How does a small protein grip a surface where greasy side chains lie among charges of both signs? This site on the bacterial toxin RelG offers a strand with backbone groups available for hydrogen bonding, acidic residues nearby, and helices that mix nonpolar patches with lysine and arginine. A binder must cover the nonpolar parts without leaving buried charges unpaired.

Target sequence: MAWKIELTKEVAKKIRKLDKPVAKRLIQFLHERVSTLNNPRDIGEALTGSKLGEFWKYRVGDYRIICKIEDKEITILVVQIGHRKSIYNND

Starting minibinder, 86 residues: LRALLRRLSPEVQERVAERLSRRSGRTVAPFTVRPNGRPVGIMFAVYDDGDLVDYALIDEDEEDESEGFSREDLRDAIREVLAELQ

Folding the sequences together gives this model.
């Protein structure tokens, strides 16, 4: 069973601004590693403070992908993509 | 191209992806862009032998200059599918 991947407008805008190789890696991860799971919660981790595990976080390199998992619609809505660089700006 | 986005029901999106797949010889997958429940755009991801090689992203606010499909190819595919559904 494959989950449908959908994007918020904010995520679509972020993807346009990312370097193409980075964007491709994130999109491939969502489609190949997450959408193909019977339970997309088998990888990644619940977002801190997420009620009933409806928001899930995945890590891909230096990026984090925040999704809302819509179980009834069998849909994974990507709501945020972020780089963790601000904490690691050691230079 | 933006004027056509509101006519991209899930069925239309799948048919457009299939038409683009036939034209390219690659697997094309549609990803809906929505603000909380209605489509306002679409991303087509293009795969070659399991590897994502391209994508095209279209939404209401920006016209796509992606590497994947020409704007004309996308418009033509959408119009052809819509004409088929009558």
């Amino acid at each position: 069973m494959a989950w449908k991947i959908e994007l918020t407008k904010e995520v679509a805008k972020k993807i346009r601004k990312l370097d193409k190789p980075v964007a491709k890696r994130l999109i491939q991860f969502l489609h190949e590693r997450v959408s193909t799971l019977n339970n997309p919660r088998d990888i990644g981790e619940a977002l801190t403070g997420s009620k009933l595990g409806e928001f899930w976080k995945y890590r891909v390199g230096d990026y984090r992908i925040i999704c809302k998992i819509e179980d009834k619609e069998i849909t994974i809505l990507v709501v945020q993509i972020g780089h963790r660089k601000s904490i690691y700006n050691n230079d | 191209l933006r004027a056509l986005l509101r006519r991209l029901s899930p069925e239309v999106q799948e048919r457009v992806a299939e038409r683009l797949s036939r034209r390219s010889g690659r697997t094309v997958a549609p990803f809906t862009v929505r603000p909380n429940g209605r489509p306002v755009g679409i991303m087509f991801a293009v795969y070659d032998d399991g590897d994502l090689v391209d994508y095209a992203l279209i939404d209401e606010d920006e016209e796509d200059e992606s590497e994947g499909f020409s704007r004309e190819d996308l418009r033509d595919a959408i119009r052809e599918v819509l004409a088929e559904l009558q």

Every structure and every verdict on binding here comes from computation, with no measurement behind it. The steps form a ranked series of variants, each compared with the working design, meaning the best so far. All swaps are in the binder, and RelG's residues are marked as the target's.

## Step 1: Position 33

What does V33→L, one extra carbon in the binder's first strand, do?

Result: The swap is predicted to be harmless, and valine stays. Valine rests against target L7, K9 and A12, while leucine keeps L7 and A12. This largely nonpolar patch seems to have room for either.

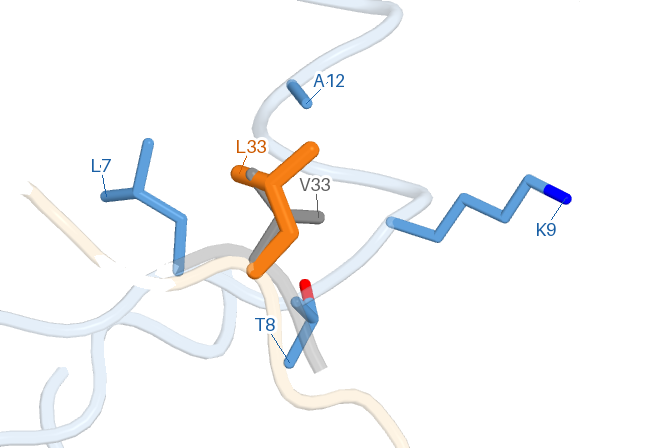
V33→L beside target L7, K9 and A12, with the old side chain in gray, the new one in orange and target residues in blue. Here and below, any dashes link polar atoms that lie close in one sampled model; only those that persist from model to model count as bonds in the text.

## Step 2: Positions 33 and 43

How does V33→A/M43→R fare, shrinking one strand residue and charging another?

Result: It scores below the working design. V33 and M43 both lean on target L7, with M43 also reaching target I27. The variant cannot be placed reliably, so lost nonpolar contact is only a plausible cause, and neither swap can be singled out.

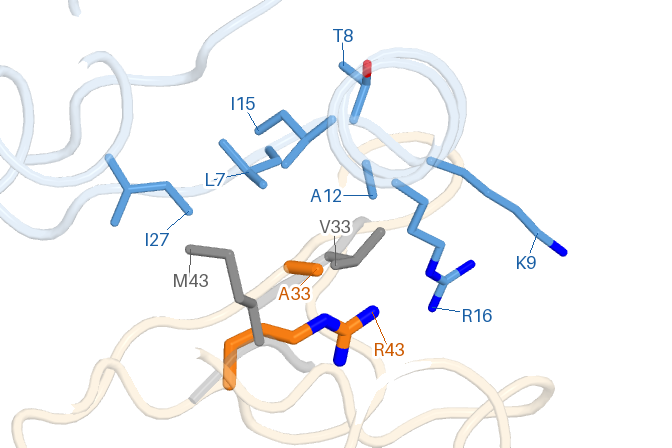
V33→A/M43→R near target L7, A12, I15 and I27.

## Step 3: Position 35

Does P35→D matter, given that this first-strand proline makes no lasting contact with RelG?

Result: It brings a large predicted gain and is carried forward. Aspartate settles against target K9, and the binder's R34 gains a backbone hydrogen bond to the same residue. Proline lacks a backbone NH and constrains the chain, so replacing it may let the binder and target strands pair further.

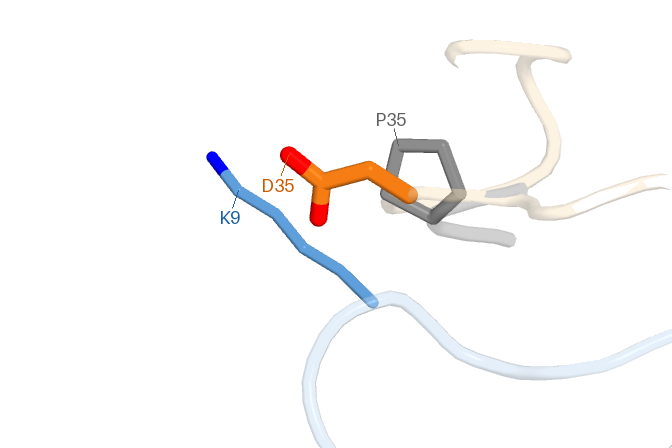
P35→D beside target K9.

## Step 4: Position 33

What about another aspartate in that strand, V33→D?

Result: This is a far poorer predicted binder. In the working design, valine touches target L7 and A12, but the variant yields no dependable pose. The likely problem is the cost of stripping water from a carboxylate against a nonpolar surface.

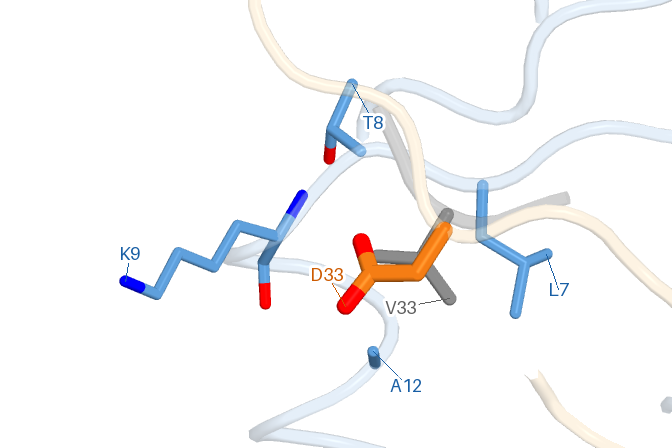
V33→D near target L7, T8, K9 and A12.

## Step 5: Positions 55 and 57

What follows when Y55→F/L57→F puts two phenylalanines in the third strand?

Result: The pair scores level with the working design and is not kept. F55 retains tyrosine's contacts with target I15, A23, K24 and I27, losing K20. F57 still covers target A12, I15 and R16, though its backbone hydrogen bond to R16 goes. In this pose, the tyrosine hydroxyl appears dispensable.

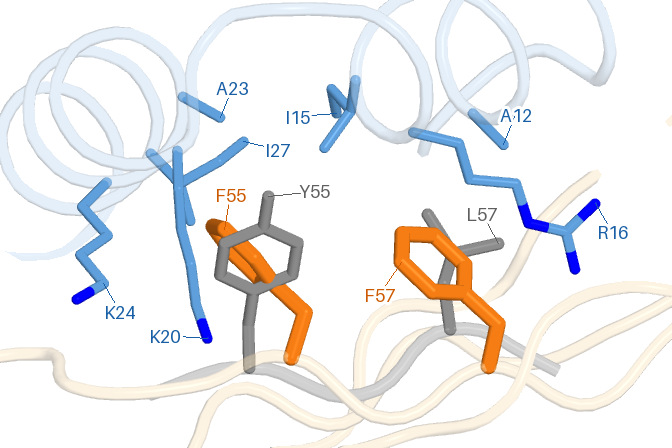
Y55→F/L57→F with target A12, I15, R16, K24 and I27.

## Step 6: Positions 33 and 47

How do the neutral polar side chains of V33→Q/Y47→S perform?

Result: They underperform badly in silico. The swaps remove a valine lying on target L7 and A12, and a second-strand tyrosine that touches target Q28 and hydrogen-bonds to target H31. Either loss could matter, and there is no trustworthy structure to show what replaces them.

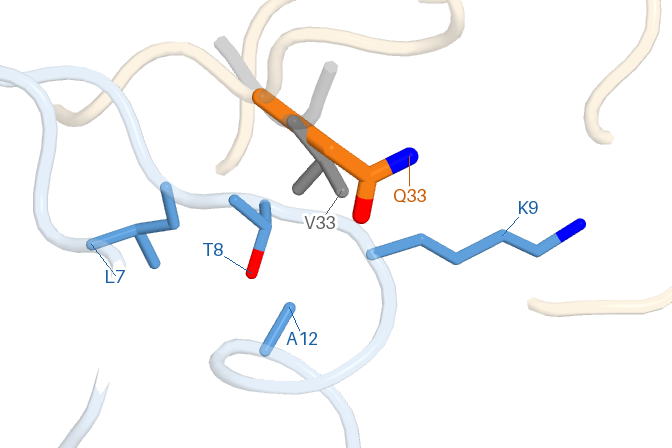
V33→Q near target L7, K9 and A12.

## Step 7: Positions 55 and 61

What is the effect of Y55→Q/D61→G, in the third strand and the loop beyond it?

Result: The predicted loss is large. Tyrosine spreads over target I15, K20, A23, K24 and I27, whereas glutamine only grazes I15. D61 has just a glancing contact with target K9 to lose. The missing ring is therefore the likelier cause, although the swaps are not separated.

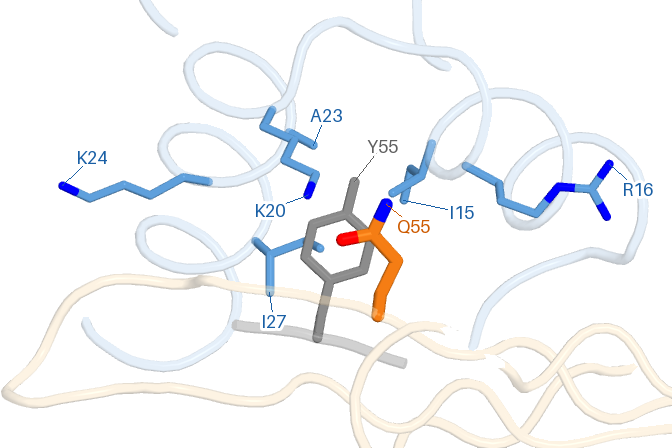
Y55→Q among target I15, K20, A23, K24 and I27.

## Step 8: Positions 61 and 65

What happens when D61→N/E65→A takes two negative charges out of that loop?

Result: The variant is a better predicted binder and becomes the working design. D61 and E65 brush target K9 and K20 respectively, and both replacements brush target R16. Such faint contacts do not explain the gain, though less repulsion within this very acidic loop might contribute.

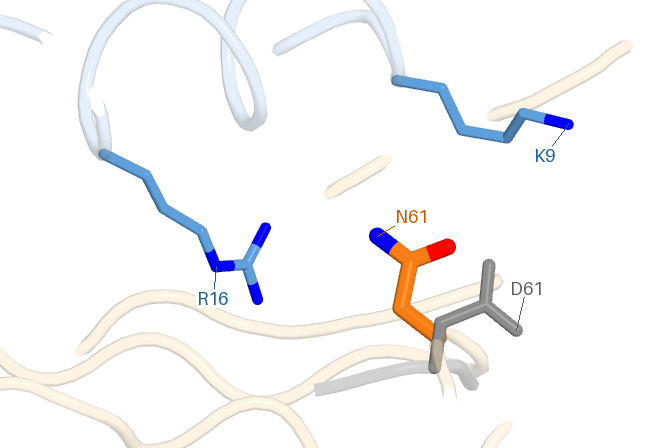
D61→N near target K9 and R16.

## Step 9: Position 52

Where does L52→G lead, removing a loop side chain that lies on target K24, I27 and Q28?

Result: It outperforms the working design in silico and is kept. Glycine only skims target K20 and K24, and the backbone hydrogen bond to target Q28 disappears. However, the whole binder shifts: P10 meets target K4, A29 meets target H31, and F31 takes over target L7 from V33 and M43. The gain may come from this new seating, perhaps allowed by glycine's small size and flexibility.

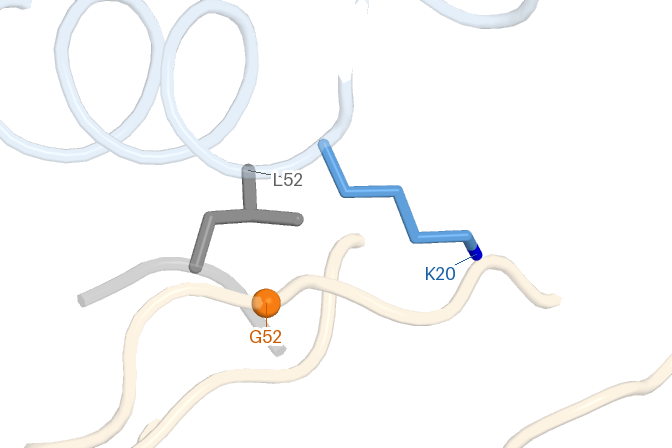
L52→G near target K20, with the old binder laid onto the new pose.

## Step 10: Positions 34 and 47

How does the shifted interface respond to R34→H/Y47→M?

Result: The pair is predicted to be very harmful. Histidine keeps the backbone pairing and hydrogen-bonds to target E6, but arginine's salt bridges to target E6 and E70 are gone. Methionine stays on target I27 and Q28 while losing tyrosine's hydrogen bond to target E32. Both changes could contribute.

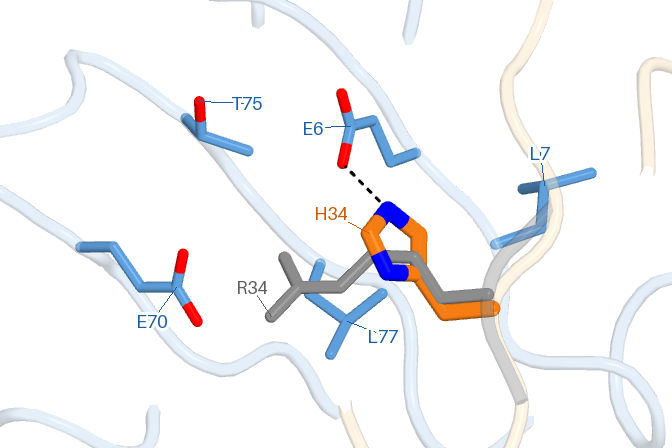
R34→H with target E6, L7, E70 and L77.

## Step 11: Positions 10 and 28

What does P10→W/V28→N do in the second helix and first strand?

Result: It makes a poorer predicted binder. Tryptophan touches target K4 as proline does, and asparagine loses valine's light contact with target H31. The contacts change too little to account for the drop.

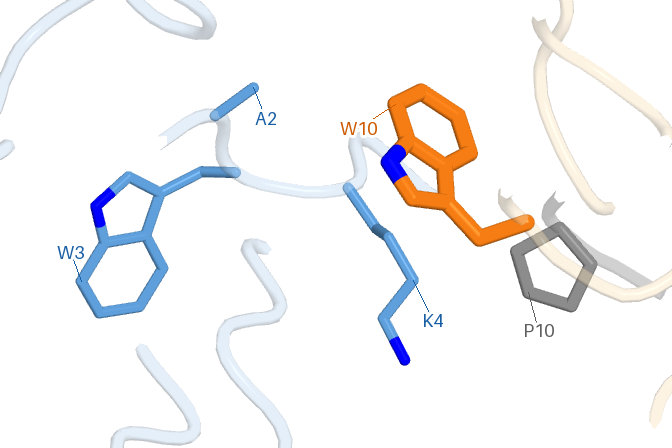
P10→W beside target A2, W3 and K4.

## Step 12: Positions 49 and 67

How does replacing two more loop acids, D49→V/E67→R, turn out?

Result: This is a predicted loss. V49 gains a backbone hydrogen bond to target K24, but E67's salt bridge with target K20 gives way to two positive charges close together. That repulsion is a reasonable suspect, though other contacts also move, including Y55 leaving target I27.

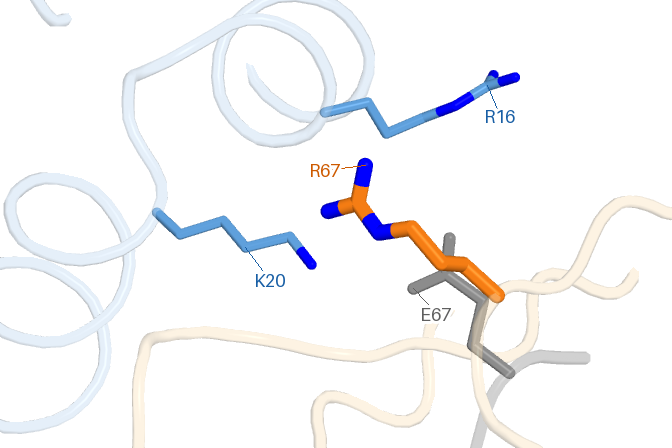
E67→R near target R16 and K20.

## Step 13: Positions 33 and 53

What comes of exchanging two valines through V33→A/V53→D?

Result: The variant scores far below the working design. V33 now sits on target K9 and A12, while alanine scarcely reaches target L7. In the loop, V53 covers target A23 and K24 and makes a backbone hydrogen bond to target K20. Aspartate trades all that for a faint touch on target P21. Thinner packing at either site may be responsible.

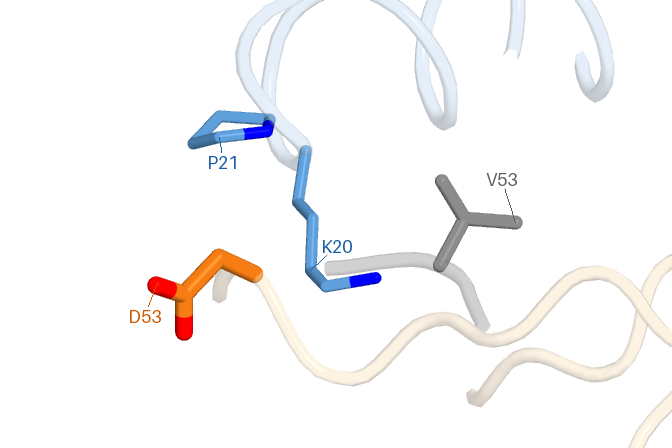
V53→D near target K20 and P21, with the old binder superimposed on the new pose.

## Step 14: Positions 47 and 55

What if Y47→A/Y55→L makes both tyrosines aliphatic?

Result: A much poorer predicted binder emerges. Y47 spans target K24, I27, Q28 and E32, while alanine hardly reaches K24. L55 keeps target I15 and R16 but loses I27 and the hydrogen bond to I15's backbone. At one or both positions, being nonpolar seems insufficient without the ring's reach.

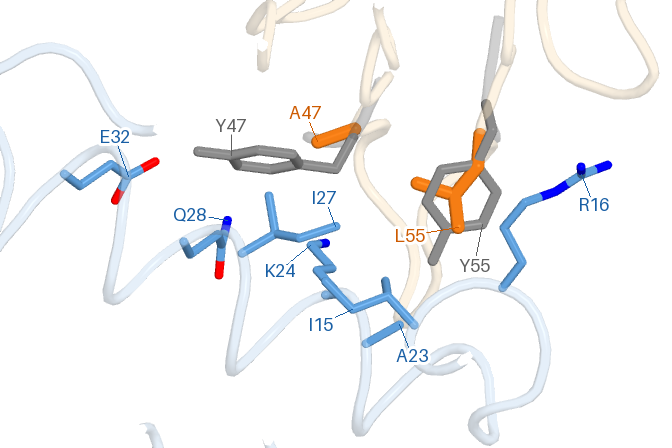
Y47→A/Y55→L with target I15, R16, K24, I27, Q28 and E32.

## Step 15: Position 47

How does Y47→R fare, placing a positive charge near target E32?

Result: It underperforms by a wide margin in silico. Arginine forms a salt bridge with target E32 but gives up K24, I27 and Q28, and the binder's Y55 loses its hold on target I15. This single swap suggests that broad aromatic packing is worth more here than a charge pair.

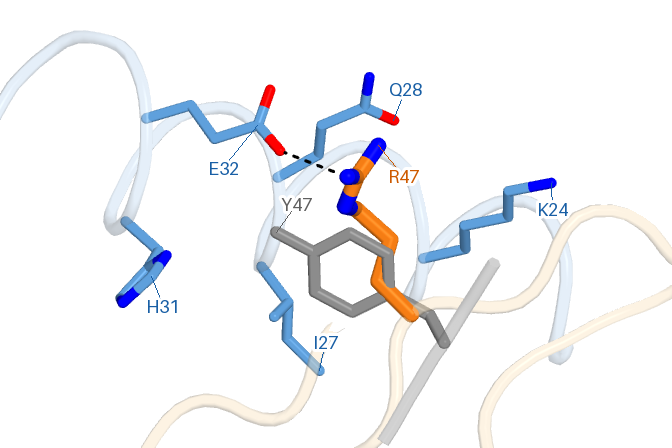
Y47→R among target K24, I27, Q28, H31 and E32.

## Step 16: Position 51

Does reversing a loop charge with D51→R change anything?

Result: The swap is predicted to be neutral and is not adopted. Both side chains rest on target P21, and neither forms a salt bridge with RelG, which may be why the sign matters little.

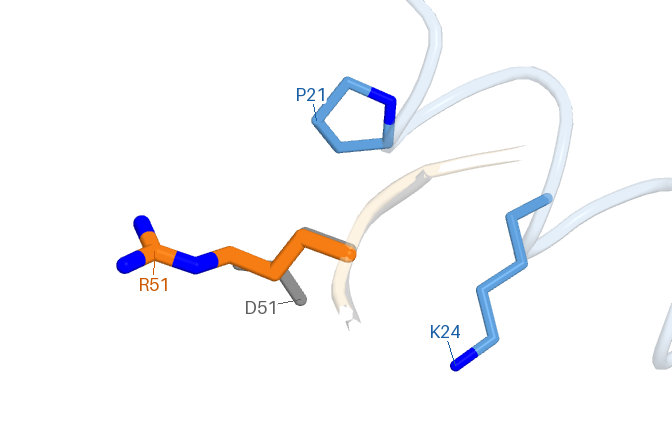
D51→R beside target P21 and K24.

## Step 17: Positions 10 and 29

What does P10→S/A29→L do to two contacts that came with the shift?

Result: It scores about even, leaving the working design unchanged. Serine has less contact with target K4 than proline does, and leucine meets target H31 as alanine does. Elsewhere, M43 gains target L7, both Y47 and Y55 slip off target I27, and Y47 loses its hydrogen bond to target E32. That bond therefore seems not to be essential.

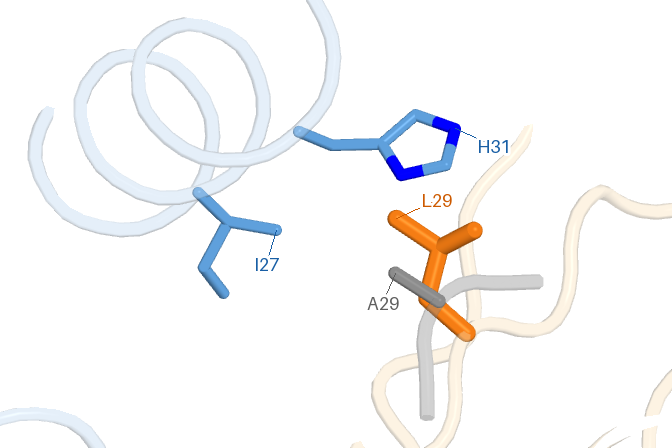
A29→L near target I27 and H31.

## Step 18: Position 34

What happens with R34→K, which keeps the charge but changes its shape?

Result: There is no clear predicted gain or loss, and arginine stays. Lysine preserves the salt bridge to target E6 and the backbone bonds to target L7 and K9, while letting go of target E70 and L77. The retained interactions appear to be enough.

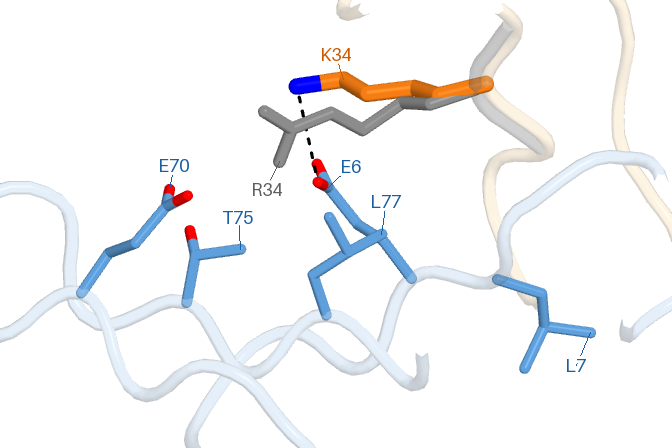
R34→K with target E6, L7, E70 and L77.

## What the predictions favor

The best design overall carries P35→D, L52→G and D61→N/E65→A. It is a far better predicted binder than the start, and its interface is modelled with confidence.

Its sequence: LRALLRRLSPEVQERVAERLSRRSGRTVAPFTVRDNGRPVGIMFAVYDDGDGVDYALIDENEEDASEGFSREDLRDAIREVLAELQ

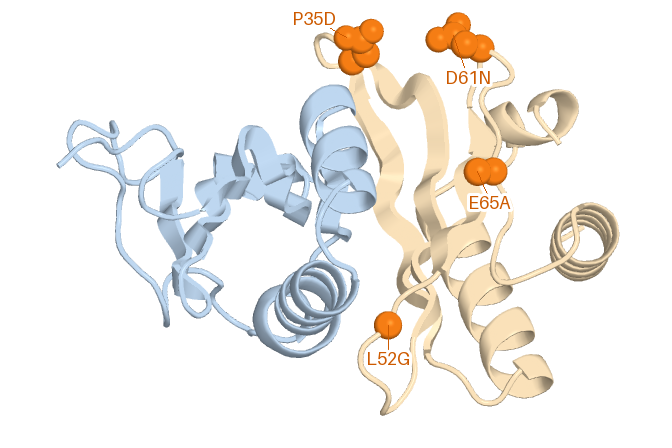
The whole final complex, with RelG in pale blue, the binder in pale orange and side chains that differ from the start as orange spheres.

Along RelG's strand, the predictions favor backbone pairing from binder T32 and R34 to target L7 and K9, with aspartate preferred to proline at binder position 35. Position 34 suits arginine or lysine facing target E6, and position 33 a branched nonpolar residue, valine or leucine.

Over the target's helices, they favor aromatic rings at binder positions 47 and 55. The evidence is most direct for tyrosine at 47. At 55 it rests on paired swaps, with phenylalanine tolerated in the earlier pose. In the binder's loops, they favor glycine at 52 and the neutral pair at 61 and 65, and more tentatively valine at 53 and an acid at 67 facing target K20.

The predictions argue against aspartate at binder position 33 and against trading the ring at 47 for a salt bridge. Paired swaps also caution against losing the ring at 55, giving up the positive charge at 34, or placing a positive charge beside target K20.